# Fitting a minibinder to a PTS EIIB type-3 domain

How does a small protein cover a greasy surface while also satisfying the polar groups beside it? That is the problem posed by our target, a PTS EIIB type-3 domain-containing protein from Bacillota. Its site mixes leucines, a methionine and aromatic rings with lysines, a serine, a glutamine and exposed backbone.

Here is the target: MKITLLSKPGFSGNMLVRKIEEVAKSQLMDIEVFLNEHLQEADVVLLTPQRSEDLKEIKKVVKVPVAVISLKDYGLLDGSSIIKYAKQLIQK

And here is our starting binder, 64 residues long: GMSADELFLAFVDAADDNGLLPKLNLKEIYLAFQNGEVDLIRKFVKENPDKFSDEFIESLEKFQ

Predicted complex (target, then binder):
Amino acid sequence: MKITLLSKPGFSGNMLVRKIEEVAKSQLMDIEVFLNEHLQEADVVLLTPQRSEDLKEIKKVVKVPVAVISLKDYGLLDGSSIIKYAKQLIQK
Amino acid sequence: GMSADELFLAFVDAADDNGLLPKLNLKEIYLAFQNGEVDLIRKFVKENPDKFSDEFIESLEKFQ
């Protein structure tokens, strides 16, 4: 599964990518995470809460599911919940 | 006033824009705003006044 995470420039996007990758590795999941890149190669596109206003624009340029990560999952850096959310979005 | 969620995002954005976020615990900051226990955050902002907007500083002072 290829996830593109769209975040504002800075360190917080990298922190979130690292948490998702840690969970994927520990659970032996075939997950690749891209930060602000590879939009056309992704299976799912996730926006951080700061990018929520871009949701409609991003939906226009990709054919895969696009959604905003909840503030709770973002603030807690909850990689497991984010992966579960990504899988749910793809499973339809 | 700004909500806990709005203050949290504004704080994170300001801290991240100024290269301060690696020095901070994002989870503790999130929980502090959710619990209304922001004394350490107020102290950090007072120590870094040039990094935050006057609007944010004022909203943080009034937050509870």

Nothing here comes from an assay; structures and effects on binding alike are computed predictions. Each mutant is built on, and compared with, the best design so far, which we call the template.

## D5F

We begin in the binder's first helix, replacing an aspartate with phenylalanine. Provided D5F is present, the binder's hold on the target is predicted to loosen sharply. D5 rests against target L71, so a hydrophobic ring might seem a natural partner. Yet the mutant has no reliable modelled placement, leaving no new contacts to explain the loss. We keep D5.

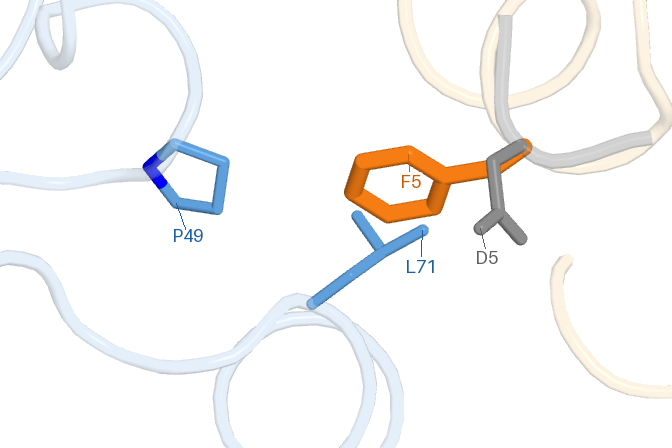
D5F laid onto the earlier design's pose, with the old side chain gray, the new one orange, and target P49 and L71 blue. The close-ups each come from a single predicted structure, whose polar contacts are dashed; the text goes by what most predictions agree on, which may be fewer bonds.

## K27Y and Y30T

In the second helix, the sequence containing K27Y and Y30T is predicted to bind far more loosely. Binder position 27 touches target L76 either way. The binder's Y30 spans target L71, K72, G75 and L76, whereas threonine reaches only G75 and L76, adding a hydrogen bond to the G75 backbone.

Binder F8 and L26 also lose contacts, although V12 gains one with target Y74. Reduced coverage probably outweighs the new bond, but we cannot separate the edits. Neither is kept.

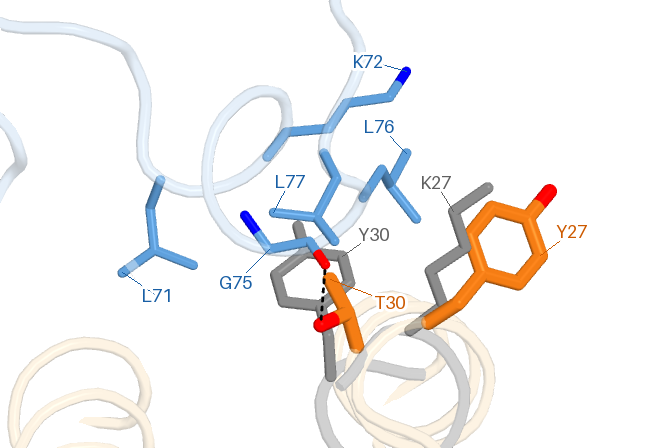
Y30T and K27Y with target L71, K72, G75, L76 and L77.

## D13N

Predicted affinity following D13N turns out higher. In the first helix, D13 forms a salt bridge with target K8 and a hydrogen bond with target Q50. Neutral asparagine keeps the hydrogen bond, while binder D17 takes over the salt bridge and binder V12 settles against target Y74. The benefit may come from this rearrangement of the neighbours. This mutant becomes the template.

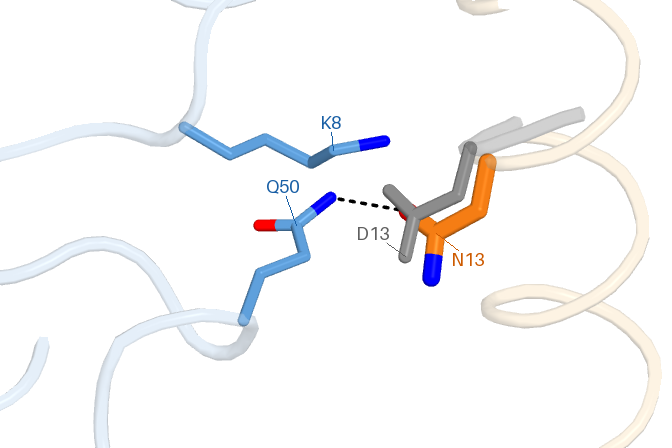
D13N with target K8 and Q50.

## Y30K

With Y30K in the second helix, we expect a much looser hold. The tyrosine lies across target L71, K72, G75 and L76, and the lysine mutant cannot be placed with confidence. A flexible, charged chain is presumably a poor substitute for a broad ring on this patch. Because the edit comes alone, we can assign the loss to position 30. Tyrosine stays.

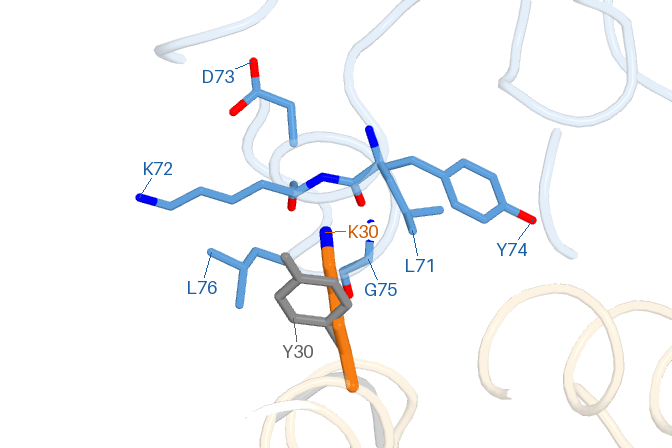
Y30K laid onto the earlier design's pose, beside target residues L71 through L76.

## L26F and K27R

The sequence containing L26F and K27R, neighbours in the second helix, is modelled as binding more tightly. In the template, L26 touches only target L77; phenylalanine reaches target M15, Y74 and G75 as well. Arginine, like the lysine before it, leans on target L76 and sits near the positive charge of target K19. Elsewhere, binder L21 gains target F11, and binder V12 loses its packing against target Y74.

The larger ring plausibly fills this hydrophobic patch better, though arginine may contribute too. Both edits enter the template.

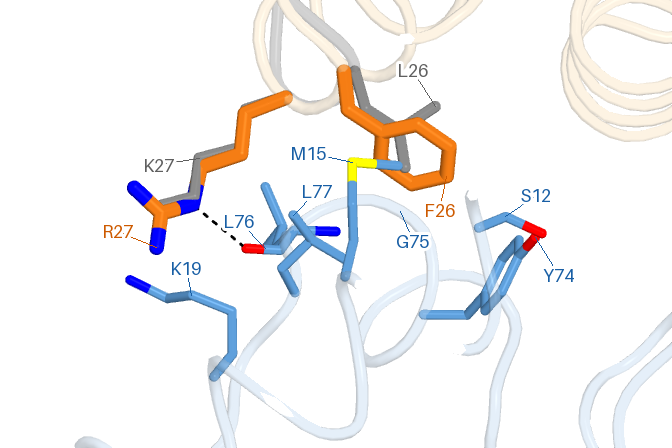
L26F and K27R with target M15, K19, Y74, G75, L76 and L77.

## D16E, R27K and Q64N

Computed affinity following D16E, R27K and Q64N comes out lower. Consider what D16, in the first helix, is doing: it hydrogen bonds to the backbone of target F11 and S12 and to the serine side chain, while nestling against target G10 and F11. The longer glutamate keeps those bonds but loses the F11 packing.

Binder K27 still touches target L76, and binder position 64 has no lasting contact either way. Target S12 trades binder L21 for F26, and binder N13 slips off target K8. Glutamate's extra length may disturb a close fit, but its effect is not isolated. The template stands.

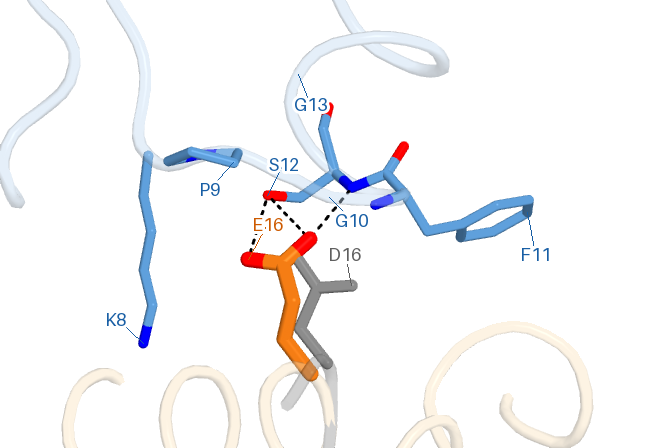
D16E with target residues K8 through G13.

## F8L and N13L

Provided F8L and N13L are present in the first helix, the predicted hold weakens greatly. F8 covers target L71, Y74 and G75, while N13 touches target K8 and hydrogen bonds to target Q50. No dependable arrangement emerges for the mutant. Leucine offers less surface than phenylalanine and lacks asparagine's polar amide, so either edit could be responsible. We take neither forward.

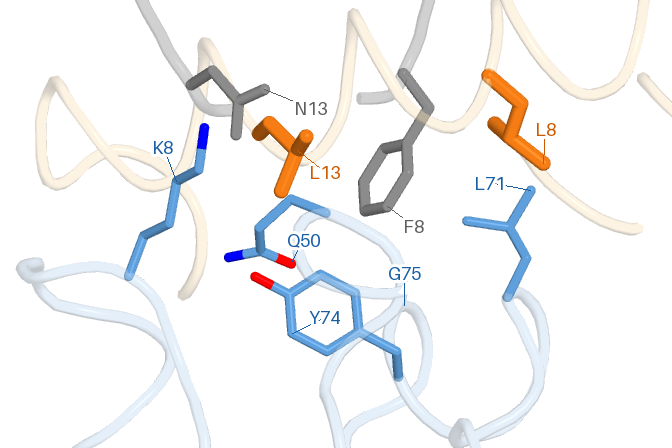
F8L and N13L with target K8, Q50, L71, Y74 and G75.

## F8I and F26W

The sequence containing F8I and F26W is expected to bind much more loosely. The two phenylalanines approach target Y74 and G75 from different binder helices. Isoleucine removes one ring, and tryptophan may be too bulky in place of the other. That remains conjecture, since the mutant's position on the target is uncertain. Both phenylalanines stay.

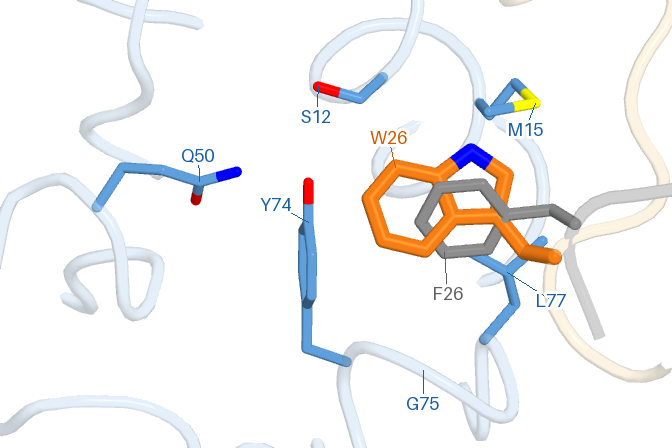
F26W laid onto the earlier design's pose, near target M15, Y74, G75 and L77.

## F8G, F26V and Y30L

Modelled affinity following F8G, F26V and Y30L turns out far lower. Together, the original rings cover target M15 and much of the stretch from L71 to L77. All three replacements are smaller, and glycine can also destabilize a helix. With no convincing complex to inspect, lost hydrophobic coverage is our likeliest explanation. The template is unchanged.

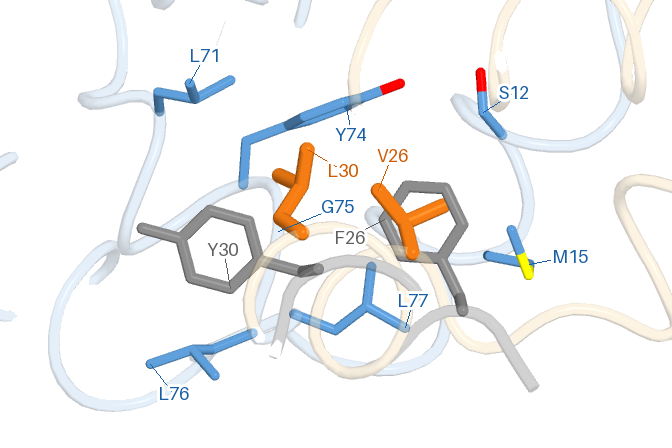
F26V and Y30L laid onto the earlier design's pose, near target M15, L71 and Y74 through L77.

## P22V, F26I and Y30D

With P22V, F26I and Y30D, the binder's grip is predicted to slacken severely. P22, in the loop between the helices, touches target F11, and the two rings lie against the region around target G75. The mutant finds no trustworthy fit. Valine may relax the loop, isoleucine offers less surface, and aspartate brings charge toward the target's leucines; any of these could matter. None is retained.

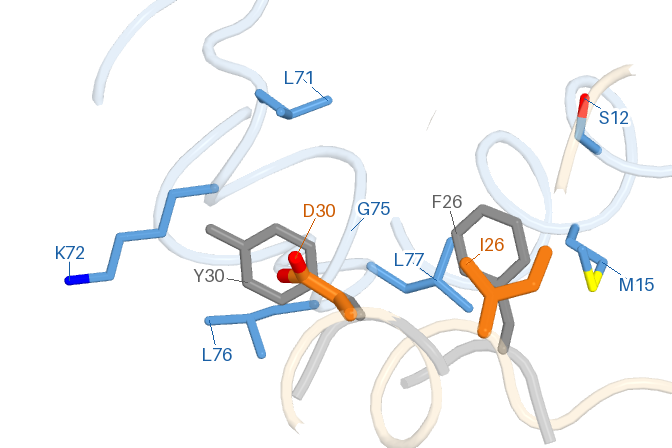
F26I and Y30D laid onto the earlier design's pose, near target M15, L71, K72 and G75 through L77.

## L9V, D16L and P22V

The sequence containing L9V, D16L and P22V binds far more loosely in the prediction. In the template, binder L9 sits against target P49, Q50 and L71, while binder D16 and P22 both meet target F11. How this mutant would dock is unresolved. Leucine cannot supply aspartate's hydrogen bonds, a plausible cost, though the valines may add their own. We keep the template.

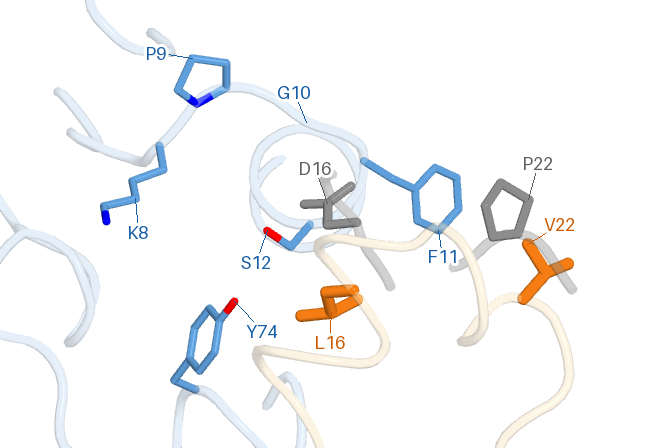
D16L and P22V with target K8 through S12 and Y74.

## F8I, D16W and R27Y

Predicted affinity following F8I, D16W and R27Y drops steeply. These edits remove the ring beside target Y74, the carboxylate bonded to target F11 and S12, and the arginine on target L76. Taking a positive charge away from target K19 might help, but any such relief appears overwhelmed. The new contacts cannot be established, and we leave these edits behind.

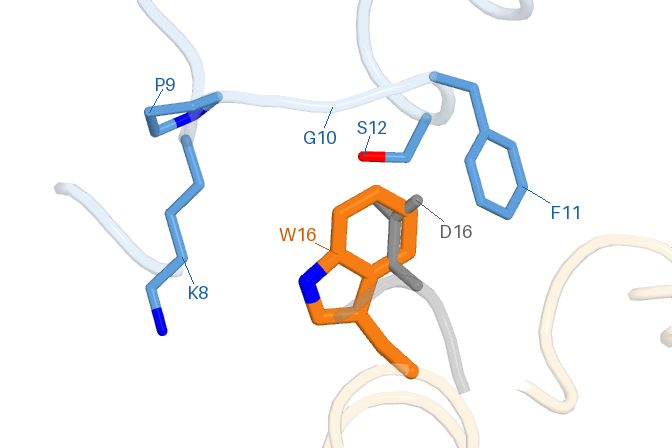
D16W with target K8, P9, G10, F11 and S12.

## N13D, K23S and Q34M

Provided N13D, K23S and Q34M are present, the hold is predicted to tighten. Restored D13 regains its salt bridge with target K8, keeps the hydrogen bond to target Q50 and lies against both. The binder's loop position 23 makes no persistent contact before or after. In the second helix, M34 just grazes target L71, where glutamine had no steady partner. Binder L9 also gains target Y74.

Notice that this reverses an edit favored earlier. The surrounding sequence has changed and two other edits come along, so we cannot conclude that aspartate itself is superior. All three join the template.

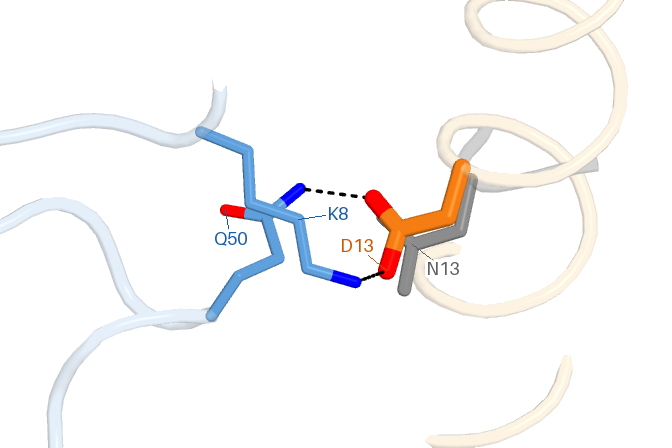
N13D with target K8 and Q50.

## V12E

The sequence containing V12E, in the first helix, is computed to bind more loosely. Valine only brushes target S12, Q50 and Y74. Glutamate hydrogen bonds to each and forms a salt bridge with target K8, as binder D16 now does too. Meanwhile, binder D13 loses packing against target Q50, and binder L21 against target F11.

Why don't the new bonds pay? Perhaps stripping water from another carboxylate, close to the binder's D13 and D16, costs more than they return. Valine stays.

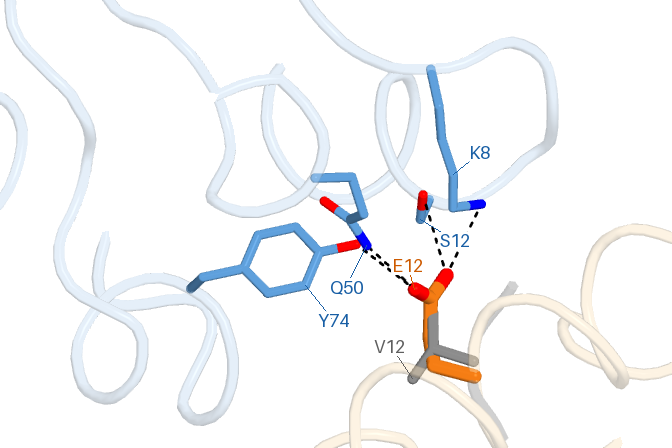
V12E with target K8, S12, Q50 and Y74.

## D5F on the current template

Expected affinity following D5F again turns out far lower. This time we can see the ring touching target L71, as aspartate does, while binder L31 loses target L76. Those modest changes do not readily explain so large a drop. Still, two different templates agree, and we keep D5.

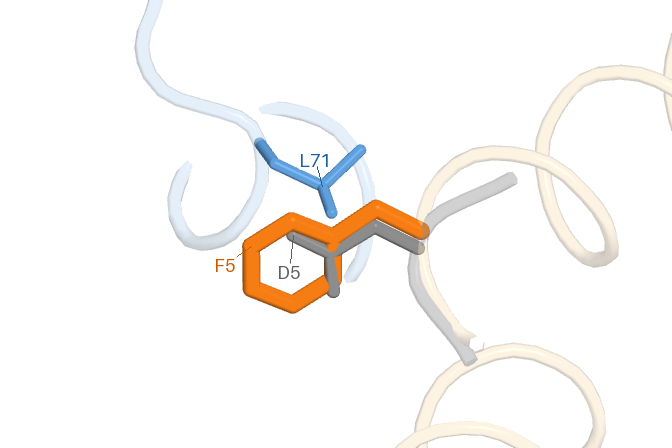
D5F with target L71.

## D16F

With D16F alone, the modelled hold loosens greatly. The ring rests against target P9 and G10, but aspartate's hydrogen bonds to target F11 and S12 are gone. Binder D13 also loses packing with target Q50, and binder L21 with target S12. We can infer that this spot needs a hydrogen bond acceptor more than hydrophobic bulk. D16 stays.

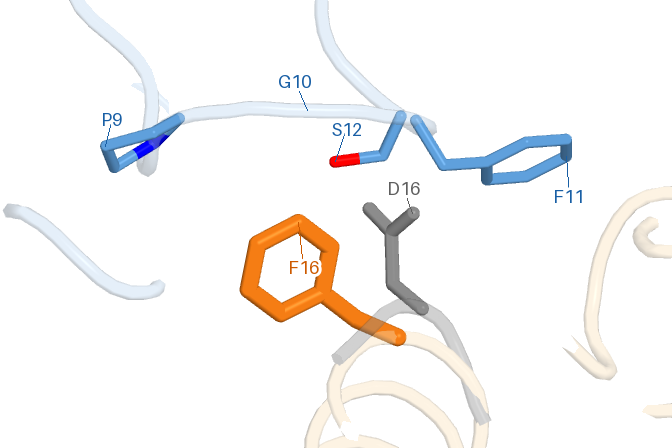
D16F with target P9, G10, F11 and S12.

## What this target wants

Our best design carries K23S, L26F, K27R and Q34M, with position 13 back at aspartate. It has a confidently modelled interface and is predicted to bind far better than the starting design.

Here is its sequence: GMSADELFLAFVDAADDNGLLPSLNFREIYLAFMNGEVDLIRKFVKENPDKFSDEFIESLEKFQ

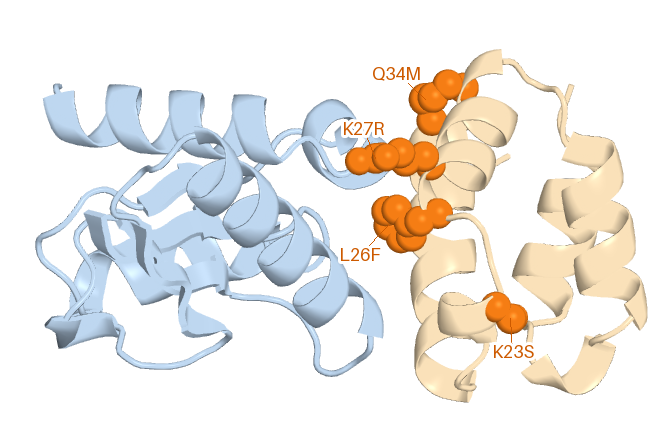
The whole final complex, with the target pale blue, the binder pale orange, and side chains that differ from the start as orange spheres.

The predictions favor a binder whose F8, F26 and Y30 gather around target G75 and cover the neighbouring hydrophobic side chains. The case for Y30 is the most direct, since the other two change only alongside further edits. Binder L9, L21, P22, R27 and L31 supply the surrounding packing.

On the polar side, they favor a short carboxylate at binder position 16, facing target F11 and S12, and aspartate or asparagine at binder position 13 to hydrogen bond with target Q50. They argue against shrinking the aromatic cluster, putting hydrophobic side chains at position 16, or introducing phenylalanine at position 5. They also prefer valine to glutamate at position 12, however attractive the extra bonds may look.